# Designing a minibinder against an Lrp/AsnC family regulator

The target was an Lrp/AsnC family transcriptional regulator from an unclassified Hyphobacterium.

Target sequence: MDRIDRKILMALQTDGRLTNQALADLVGLSPSPCLKRVRALEAARLIRTYFAEIDRKACGLSVTAFVRIRLKDHSPDTVATFERKIAAIDAVIECHLMSGGEDYLLEVVVSGHDGYERFMREELHPVPGIGAIETNFSISAIKHRSPCPIP

The site lay along the edge of a β-strand, flanked by a helix and loops. The starting design, a 93-residue minibinder, paired its fourth strand with that edge.

Starting sequence: MKKIKKKKKESKEEIKRKLGNLILIFTYILYYDEEEDQYYFEYSFKLYTENGTLLAYHSKYYVFVKKSEIPKLKKEYEEMKEKFIKEMKKKFQ

Predicted complex (target, then binder):
């Protein structure tokens, strides 16, 4: 990955809807070599996907909850089953295996407190292998997802 | 024979208190599942405005609780309740 590829990644993280012409102008290339670089970054999975960041509250998703999970044990079957089940739950938008006292940290997005209660009862509690769950709601998002500063 | 799949609420508490013009709600519930011979313990803390807007939320849910662990978990509930009150005073006073 060279300096031009870094510029491409930074620009697309800021505006994923840039035309190839606009991107080429930003990074100092003509359109054909710019497109080739973008396609190579996509093929290499350095660009994994494109998505729009939405206003969650405006869309009725008024609660962001951070959920900490401890498994009852760490047998390979328990771990594999938990991770597979969590990956299938749409309300869970991120899940991290953690170092420290808890095993996983989830970011969960739901429609209000009632939506959280339904998520717990219908989606999370049925997942086998959970030993404990601790939840806090985000009071306020101070900073939103920002472009990763590529060195 | 048909199983009755229900958790029996063995004990519970719900306490409402005021924090200025805000409302604190503290709840714990101890469940016993006779089929699995298993206890579950959960608690939650909520802070509301007078008109019902939820401002803050904390909960903990324990699965597969041994009967001998229940006094410890009730003690944790009391300690964490006091911690939550202090935190809400700092953030909303």
């Amino acid at each position: 990955m060279d300096r031009i590829d870094r510029k491409i990644l930074m620009a697309l993280q800021t505006d994923g809807r840039l035309t190839n012409q606009a991107l080429a102008d930003l990074v100092g290339l003509s359109p054909s070599p710019c497109l080739k670089r973008v396609r190579a970054l996509e093929a290499a999975r350095l660009i994994r996907t494109y998505f729009a960041e939405i206003d969650r509250k405006a869309c009725g998703l008024s609660v962001t909850a951070f959920v900490r999970i401890r498994l009852k044990d760490h047998s390979p079957d328990t771990v594999a089953t938990f991770e597979r089940k969590i990956a299938a739950i749409d309300a869970v938008i991120e899940c991290h295996l953690m170092s420290g006292g808890e095993d996983y940290l989830l970011e969960v997005v739901v429609s209000g407190h009632d939506g959280y209660e339904r998520f717990m009862r219908e989606e999370l509690h049925p997942v086998p292998g959970i030993g404990a769950i601790e939840t806090n709601f985000s009071i306020s998002a101070i900073k939103h997802r920002s472009p990763c500063p590529i060195p | 024979m048909k199983k009755i799949k229900k958790k029996k609420k063995e004990s519970k508490e719900e306490i409402k208190r005021k924090l200025g013009n805000l409302i604190l709600i503290f709840t714990y519930i101890l469940y016993y599942d006779e089929e699995e011979d298993q206890y579950y313990f959960e608690y939650s803390f909520k802070l509301y405005t007078e008109n019902g807007t939820l401002l803050a939320y904390h909960s903990k849910y324990y699965v597969f609780v041994k009967k001998s662990e229940i006094p410890k978990l009730k003690k944790e509930y009391e300690e964490m309740k006091e911690k939550f009150i202090k935190e809400m005073k700092k953030k909303f006073q």

Binder Tyr57, Ser59, Tyr61 and Val63 made backbone hydrogen bonds to target Phe137, Thr135, Ile133 and Gly131, respectively. All structures and binding effects described here, however plausible, were predicted rather than measured. Each variant was built on the best design so far, called the reference, and compared with it.

## Y48E, S59N, K60R and Y61W

Together, Y48E, S59N, K60R and Y61W reduced predicted binding. On the binder's pairing strand, Asn59 and Trp61 kept their backbone bonds, Arg60 preserved the salt bridge to target Glu134, and Trp61 also reached target Ile130. On the third strand, Glu48 gave up only a faint contact with target His113. These contacts did not explain the decline.

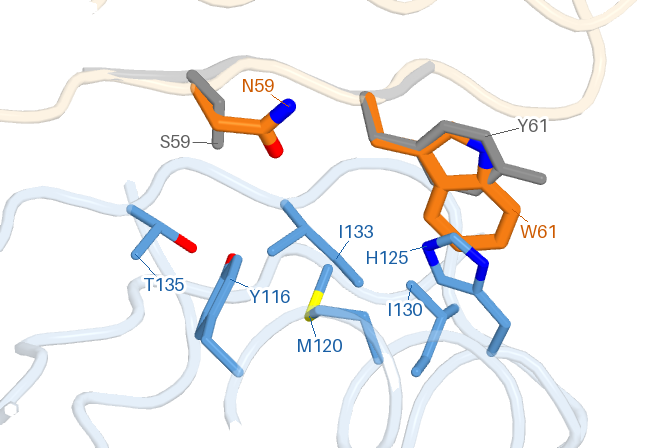
Y61W and S59N, with old side chains in gray, new ones in orange, and target residues including His125, Ile130, Ile133 and Thr135 in blue. Dashes in these pictures mark polar contacts in a single prediction; a bond that most other predictions lack is treated as absent in the text.

## K46L and V63Y

The pair K46L and V63Y was predicted to boost binding, and this variant became the reference. Binder Val63 had rested against target Ile130 and Gly131. Tyrosine kept those contacts, hydrogen-bonded to target His125 and reached target Ile133, which binder Tyr61 stopped covering. Binder Leu46, like the lysine before it, only grazed target His113. The larger ring on a mostly nonpolar patch was therefore the likelier cause, although neither change was tested alone.

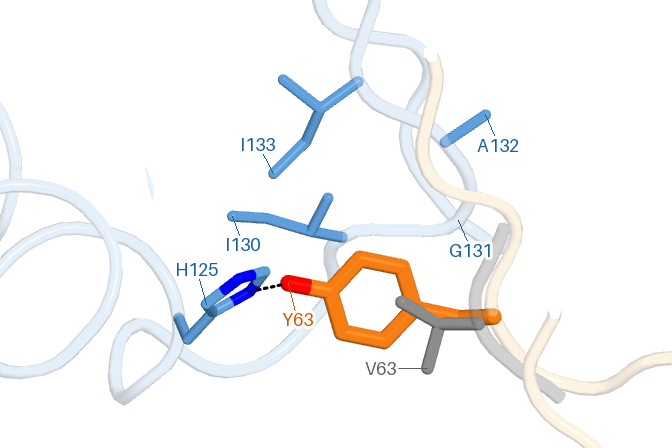
V63Y beside target His125, Ile130, Gly131 and Ile133.

## Y57W and F92R

With Y57W and F92R, the design was a far poorer predicted binder. Binder Trp57 extended to target Val63 and Ala65 but lost the backbone bond to target Phe137, suggesting that its bulk disturbed the strand pairing. In the binder's helix, Arg92 scarcely met target Ile139, against which phenylalanine had packed. Binder Leu54 and Lys91 also let go of target Phe137 and Ile139, respectively.

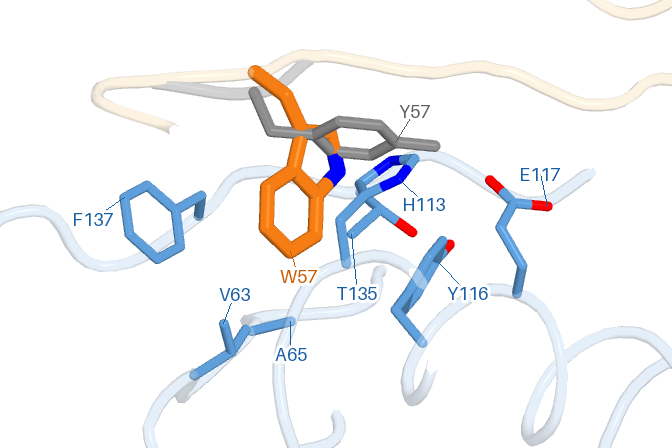
Y57W among target Val63, Ala65, His113, Tyr116 and Phe137.

## L46E, L55H, Y62A and F64R

The combination of L46E, L55H, Y62A and F64R was computed to be strongly unfavorable. Shortening binder Tyr62 removed its packing against target Ala132, and binder Lys60 no longer lay against target Glu134. In the loop after the pairing strand, Arg64 gained contact with target Lys72 and a hydrogen bond to the backbone of target Ile130, though the neighboring positive charges may have been costly. Binder positions 46 and 55 stayed marginal.

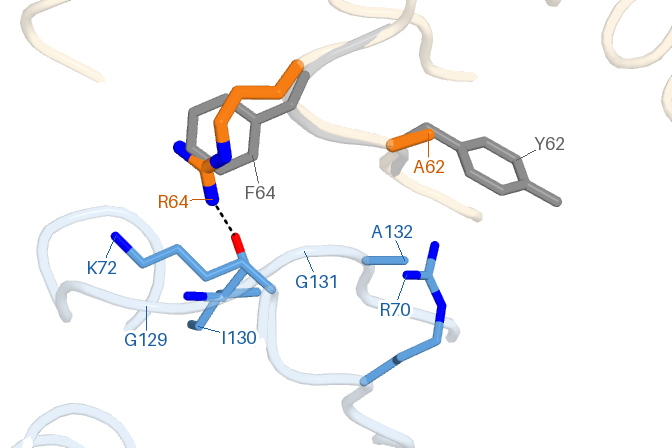
F64R and Y62A near target Arg70, Lys72, Ile130 and Ala132.

## Y48F, Y57K, Y61W and K91Q

Introducing Y48F, Y57K, Y61W and K91Q diminished predicted binding. Binder Lys57 formed a salt bridge with target Glu117 and a hydrogen bond with target His113, but lost the tyrosine's contact with target Thr135. Binder Trp61 hydrogen-bonded to target His125, while Phe48 and Gln91 made no lasting contact. The new polar bonds may have repaid little of the lost packing, since such bonds compete with water.

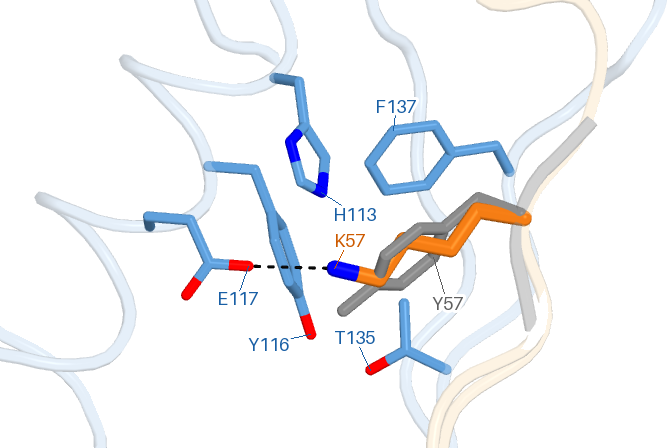
Y57K with target His113, Tyr116, Glu117, Thr135 and Phe137.

## Y57I, Y61W, Y63R and F92W

After Y57I, Y61W, Y63R and F92W, predicted binding was greatly reduced. Binder Ile57 still touched target Tyr116 and Phe137 but fell short of His113 and Thr135. Binder Arg63 bonded to the target backbone at His125 and Val127 while abandoning Ile130 and Ile133. Both tryptophans retained their predecessors' contacts, so the missing rings at binder positions 57 and 63 seemed the likelier problem.

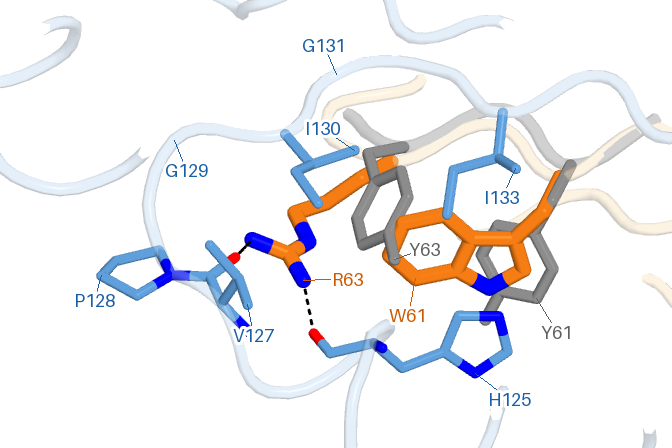
Y63R and Y61W alongside target His125, Val127, Ile130 and Ile133.

## L46V, L55T, Y57F and Y62E

The variant carrying L46V, L55T, Y57F and Y62E was a much poorer predicted binder. Binder Phe57 preserved the tyrosine's contacts, and Val46 and Thr55 remained peripheral. Binder Glu62 traded packing against target Ala132 for a salt bridge to target Arg70. The contacts hardly accounted for so large a drop, but they showed that gaining a charge pair did not guarantee improvement.

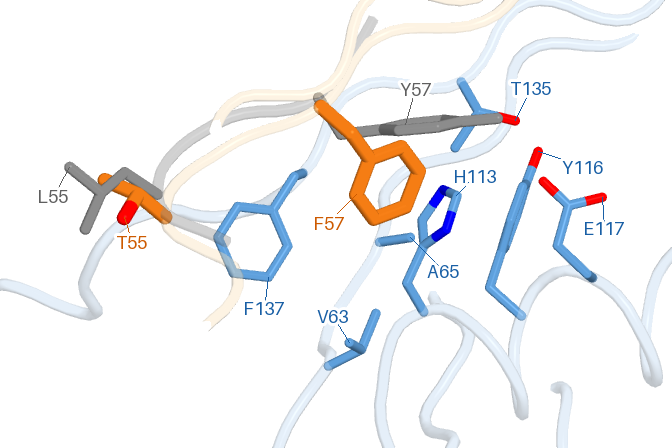
Y57F and L55T with target Val63, His113, Tyr116 and Phe137.

## Y62R and Y63R

The adjacent changes Y62R and Y63R were computed to be unfavorable. Binder Arg62 still met target Ala132 but brought its positive charge close to target Arg70. Binder Arg63 again found hydrogen bonds to the target backbone while losing the ring's packing against target Ile130 and Ile133. Both repulsion and lost nonpolar contact could have contributed.

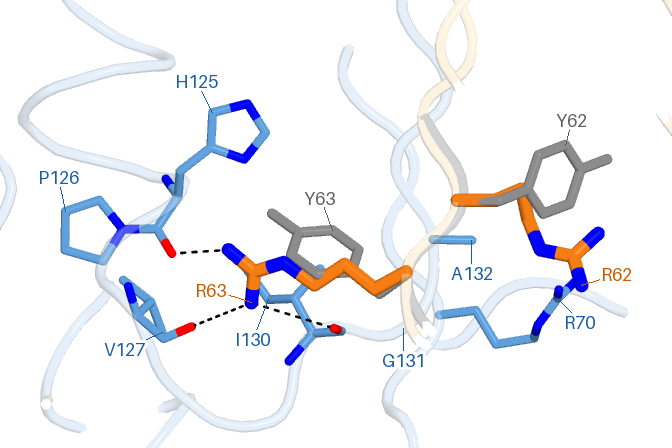
Y63R and Y62R near target Arg70, His125, Val127, Ile130 and Ala132.

## Y63F and F64Y

Y63F and F64Y left predicted binding essentially unchanged, and the reference was retained. Binder Phe63 could not hydrogen-bond to target His125, but leaned against it and still covered target Ile130, Gly131 and Ile133. This suggested that the ring mattered more than its hydroxyl. Compensation was also possible, because binder Tyr64 settled against target Lys72 and binder Tyr57 gained a hydrogen bond to target Glu117.

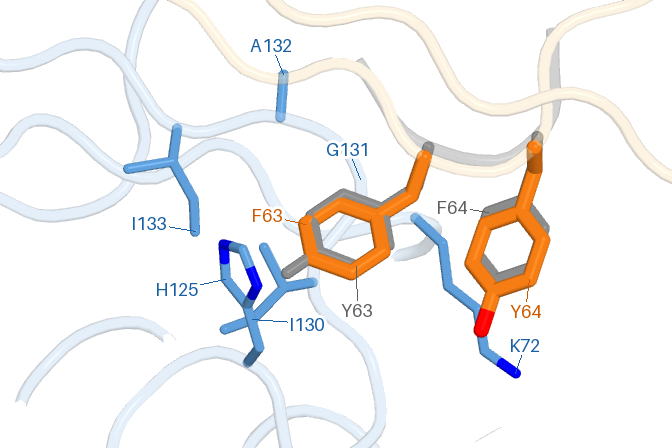
Y63F and F64Y beside target Lys72, His125, Ile130 and Ile133.

## L54Y and F64P

Two loop changes, L54Y and F64P, were predicted to diminish binding sharply. Binder Leu54 had spanned target His113 and Phe137, whereas tyrosine met only the histidine. Binder Pro64 touched target Lys72, but its neighbor Tyr63 lost the hydrogen bond to target His125 and its packing against Ile130 and Gly131. Proline restricts backbone geometry and may have displaced the adjacent ring.

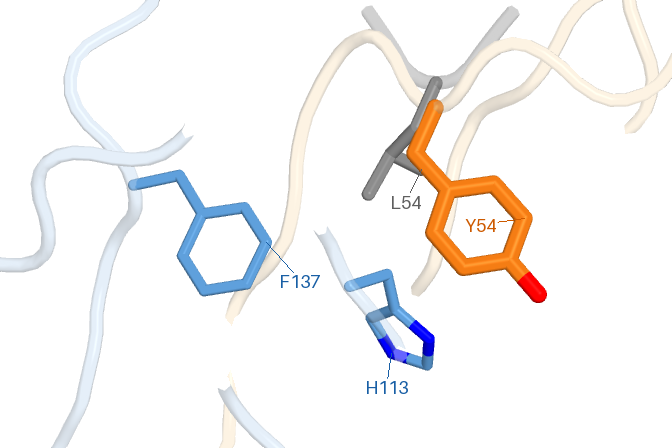
L54Y next to target His113 and Phe137.

## Y48E, L55V, Y63A and K91S

Combining Y48E, L55V, Y63A and K91S greatly reduced predicted binding. Binder Ala63 kept its backbone bond but was too short to reach target His125, Ile130 or Ile133. Target Ile139 lost its packing with binder positions 91 and 92, while binder Glu48 and Val55 offered little or no contact. Both ends of the interface thus lost packing, which may explain the size of the effect.

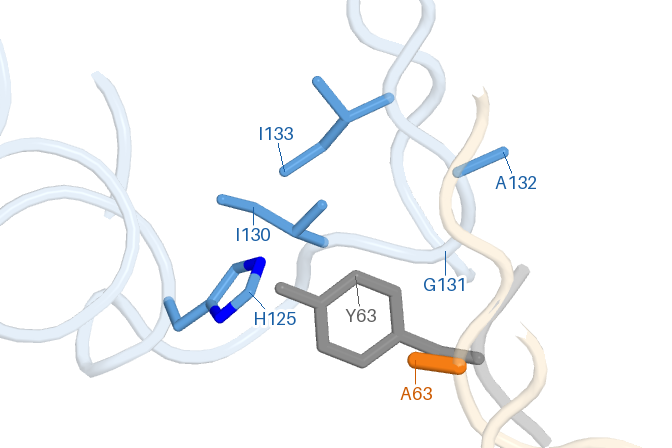
Y63A facing target His125, Ile130, Gly131 and Ile133.

## H58Q and Y63N

H58Q with Y63N gave a poorer predicted binder. Binder His58 had contacted target Glu134 and hydrogen-bonded to target Asn136, whereas glutamine only brushed them. Binder Asn63 bonded to the backbone of target Ile130 but did not cover the nearby isoleucine side chains. A small polar group appeared to be a weak substitute for the ring, though either change could have been responsible.

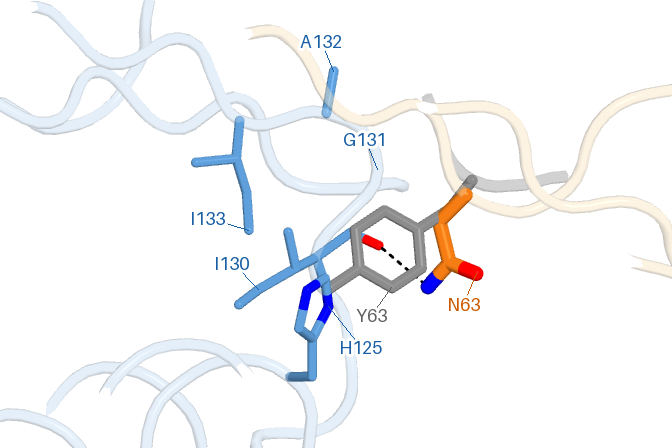
Y63N with target His125, Ile130, Gly131 and Ile133.

## M1S, K9L, F45S and K72S

With M1S, K9L, F45S and K72S, predicted binding was improved, and all four changes entered the reference. They lay at the binder's N-terminus and in its first strand, third strand and helix, respectively. None touched the target consistently before or after, so the contacts offered no explanation. An indirect effect through the binder's fold was possible.

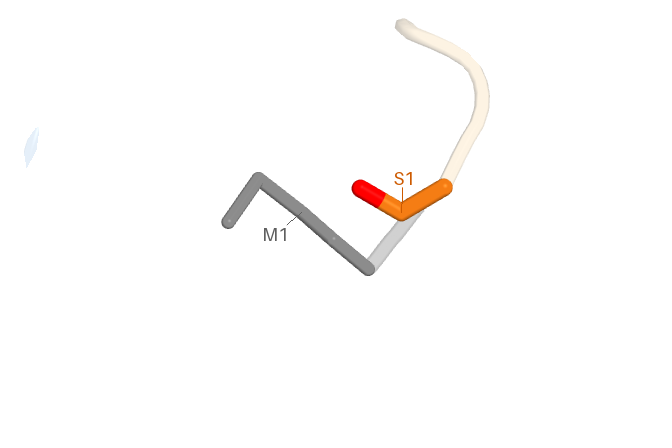
M1S on the binder, with no target residue near enough to be drawn.

## A56G, S59F, K60T and Y62A

The set A56G, S59F, K60T and Y62A was computed to be highly unfavorable. The binder could no longer be placed reliably on the target, so new contacts could not be read. All four changes fell on the pairing strand, where Ser59 had bonded to the backbone of target Thr135 and Lys60 had formed a salt bridge with target Glu134. A flexible glycine, a bulky phenylalanine or the lost charge might each have upset the pairing.

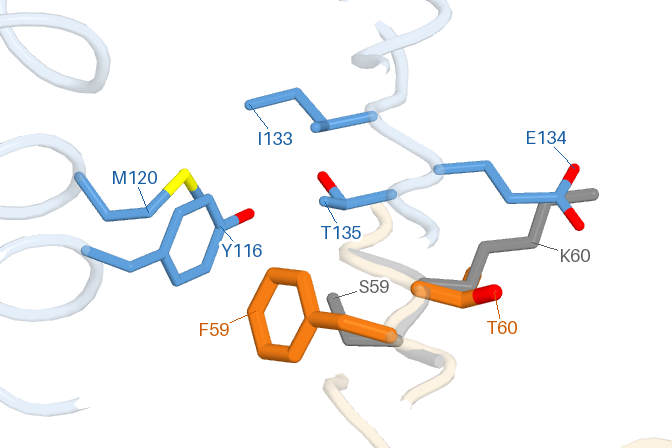
S59F and K60T with target Tyr116, Met120, Glu134 and Thr135.

## E10V, I23L, Y61N and K91Y

E10V, I23L, Y61N and K91Y were together predicted to diminish binding. Binder Asn61 kept its backbone bond but lay against target Ile133 instead of His125. Binder Tyr91 only skimmed target Ile139, and binder Lys60 lost its salt bridge. These losses offered a plausible cause, although binder Val10 and Leu23, which made no stable target contact, could have acted through the fold.

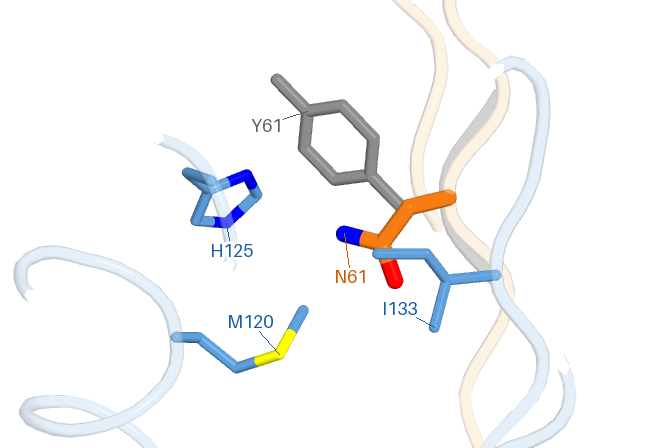
Y61N near target Met120, His125 and Ile133.

## L54Q, Y57I, K60L and Y63Q

Making L54Q, Y57I, K60L and Y63Q produced a far poorer predicted binder. Both glutamines hydrogen-bonded to the target backbone, but Gln54 lost target Phe137 and Gln63 lost the tyrosine's packing. Binder Ile57 again missed target His113 and Thr135, and binder Leu60 could not form a salt bridge with target Glu134. Binder Glu42 also came near target Glu117, probably adding repulsion to these losses.

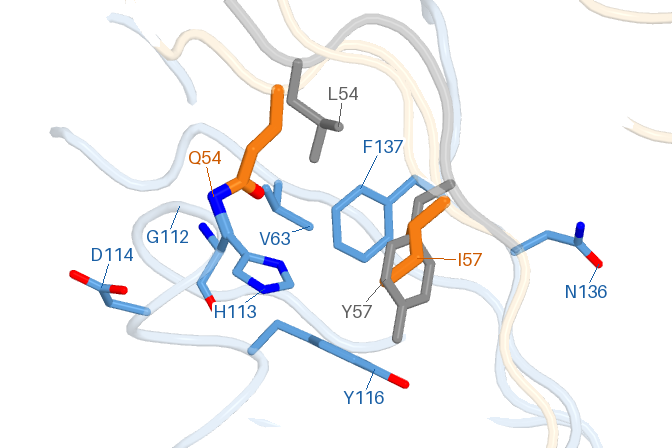
Y57I and L54Q beside target His113, Tyr116 and Phe137.

## The final design

The best design carried K46L and V63Y together with M1S, K9L, F45S and K72S. It was a far better predicted binder than the starting design, and its interface was modelled with confidence.

Final sequence: SKKIKKKKLESKEEIKRKLGNLILIFTYILYYDEEEDQYYFEYSSLLYTENGTLLAYHSKYYYFVKKSEIPSLKKEYEEMKEKFIKEMKKKFQ

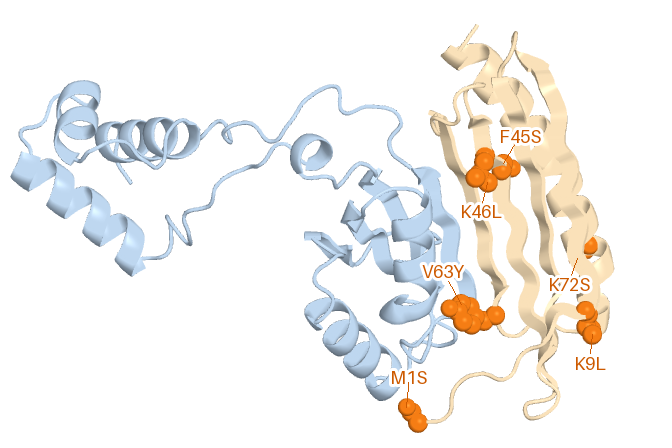
The final complex, with the target in pale blue, the binder in pale orange and side chains that differ from the start as orange spheres.

## What this target wanted from a binder

The predictions favored an intact pairing strand, with backbone bonds from binder positions 57, 59, 61 and 63. Because changes always came in groups, the side-chain preferences remained inferences. The clearest was for an aromatic ring, tyrosine or phenylalanine, at position 63 against target His125, Ile130 and Ile133. At position 57, tyrosine spanned target His113, Tyr116, Thr135 and Phe137, and every variant replacing it fared worse.

Around these anchors, the favored binder kept an aliphatic Leu54 against target Phe137, a hydrogen-bonding His58 and a positive Lys60 by target Glu134, a small Ser59, and tyrosines at 61 and 62. Its Lys91 and Phe92 covered target Ile139.

The predictions argued against trading ring packing for extra polar bonds. They also disfavored variants with tryptophan at binder position 57 or 61, proline at 64, or like charges near target Arg70, Lys72 or Glu117.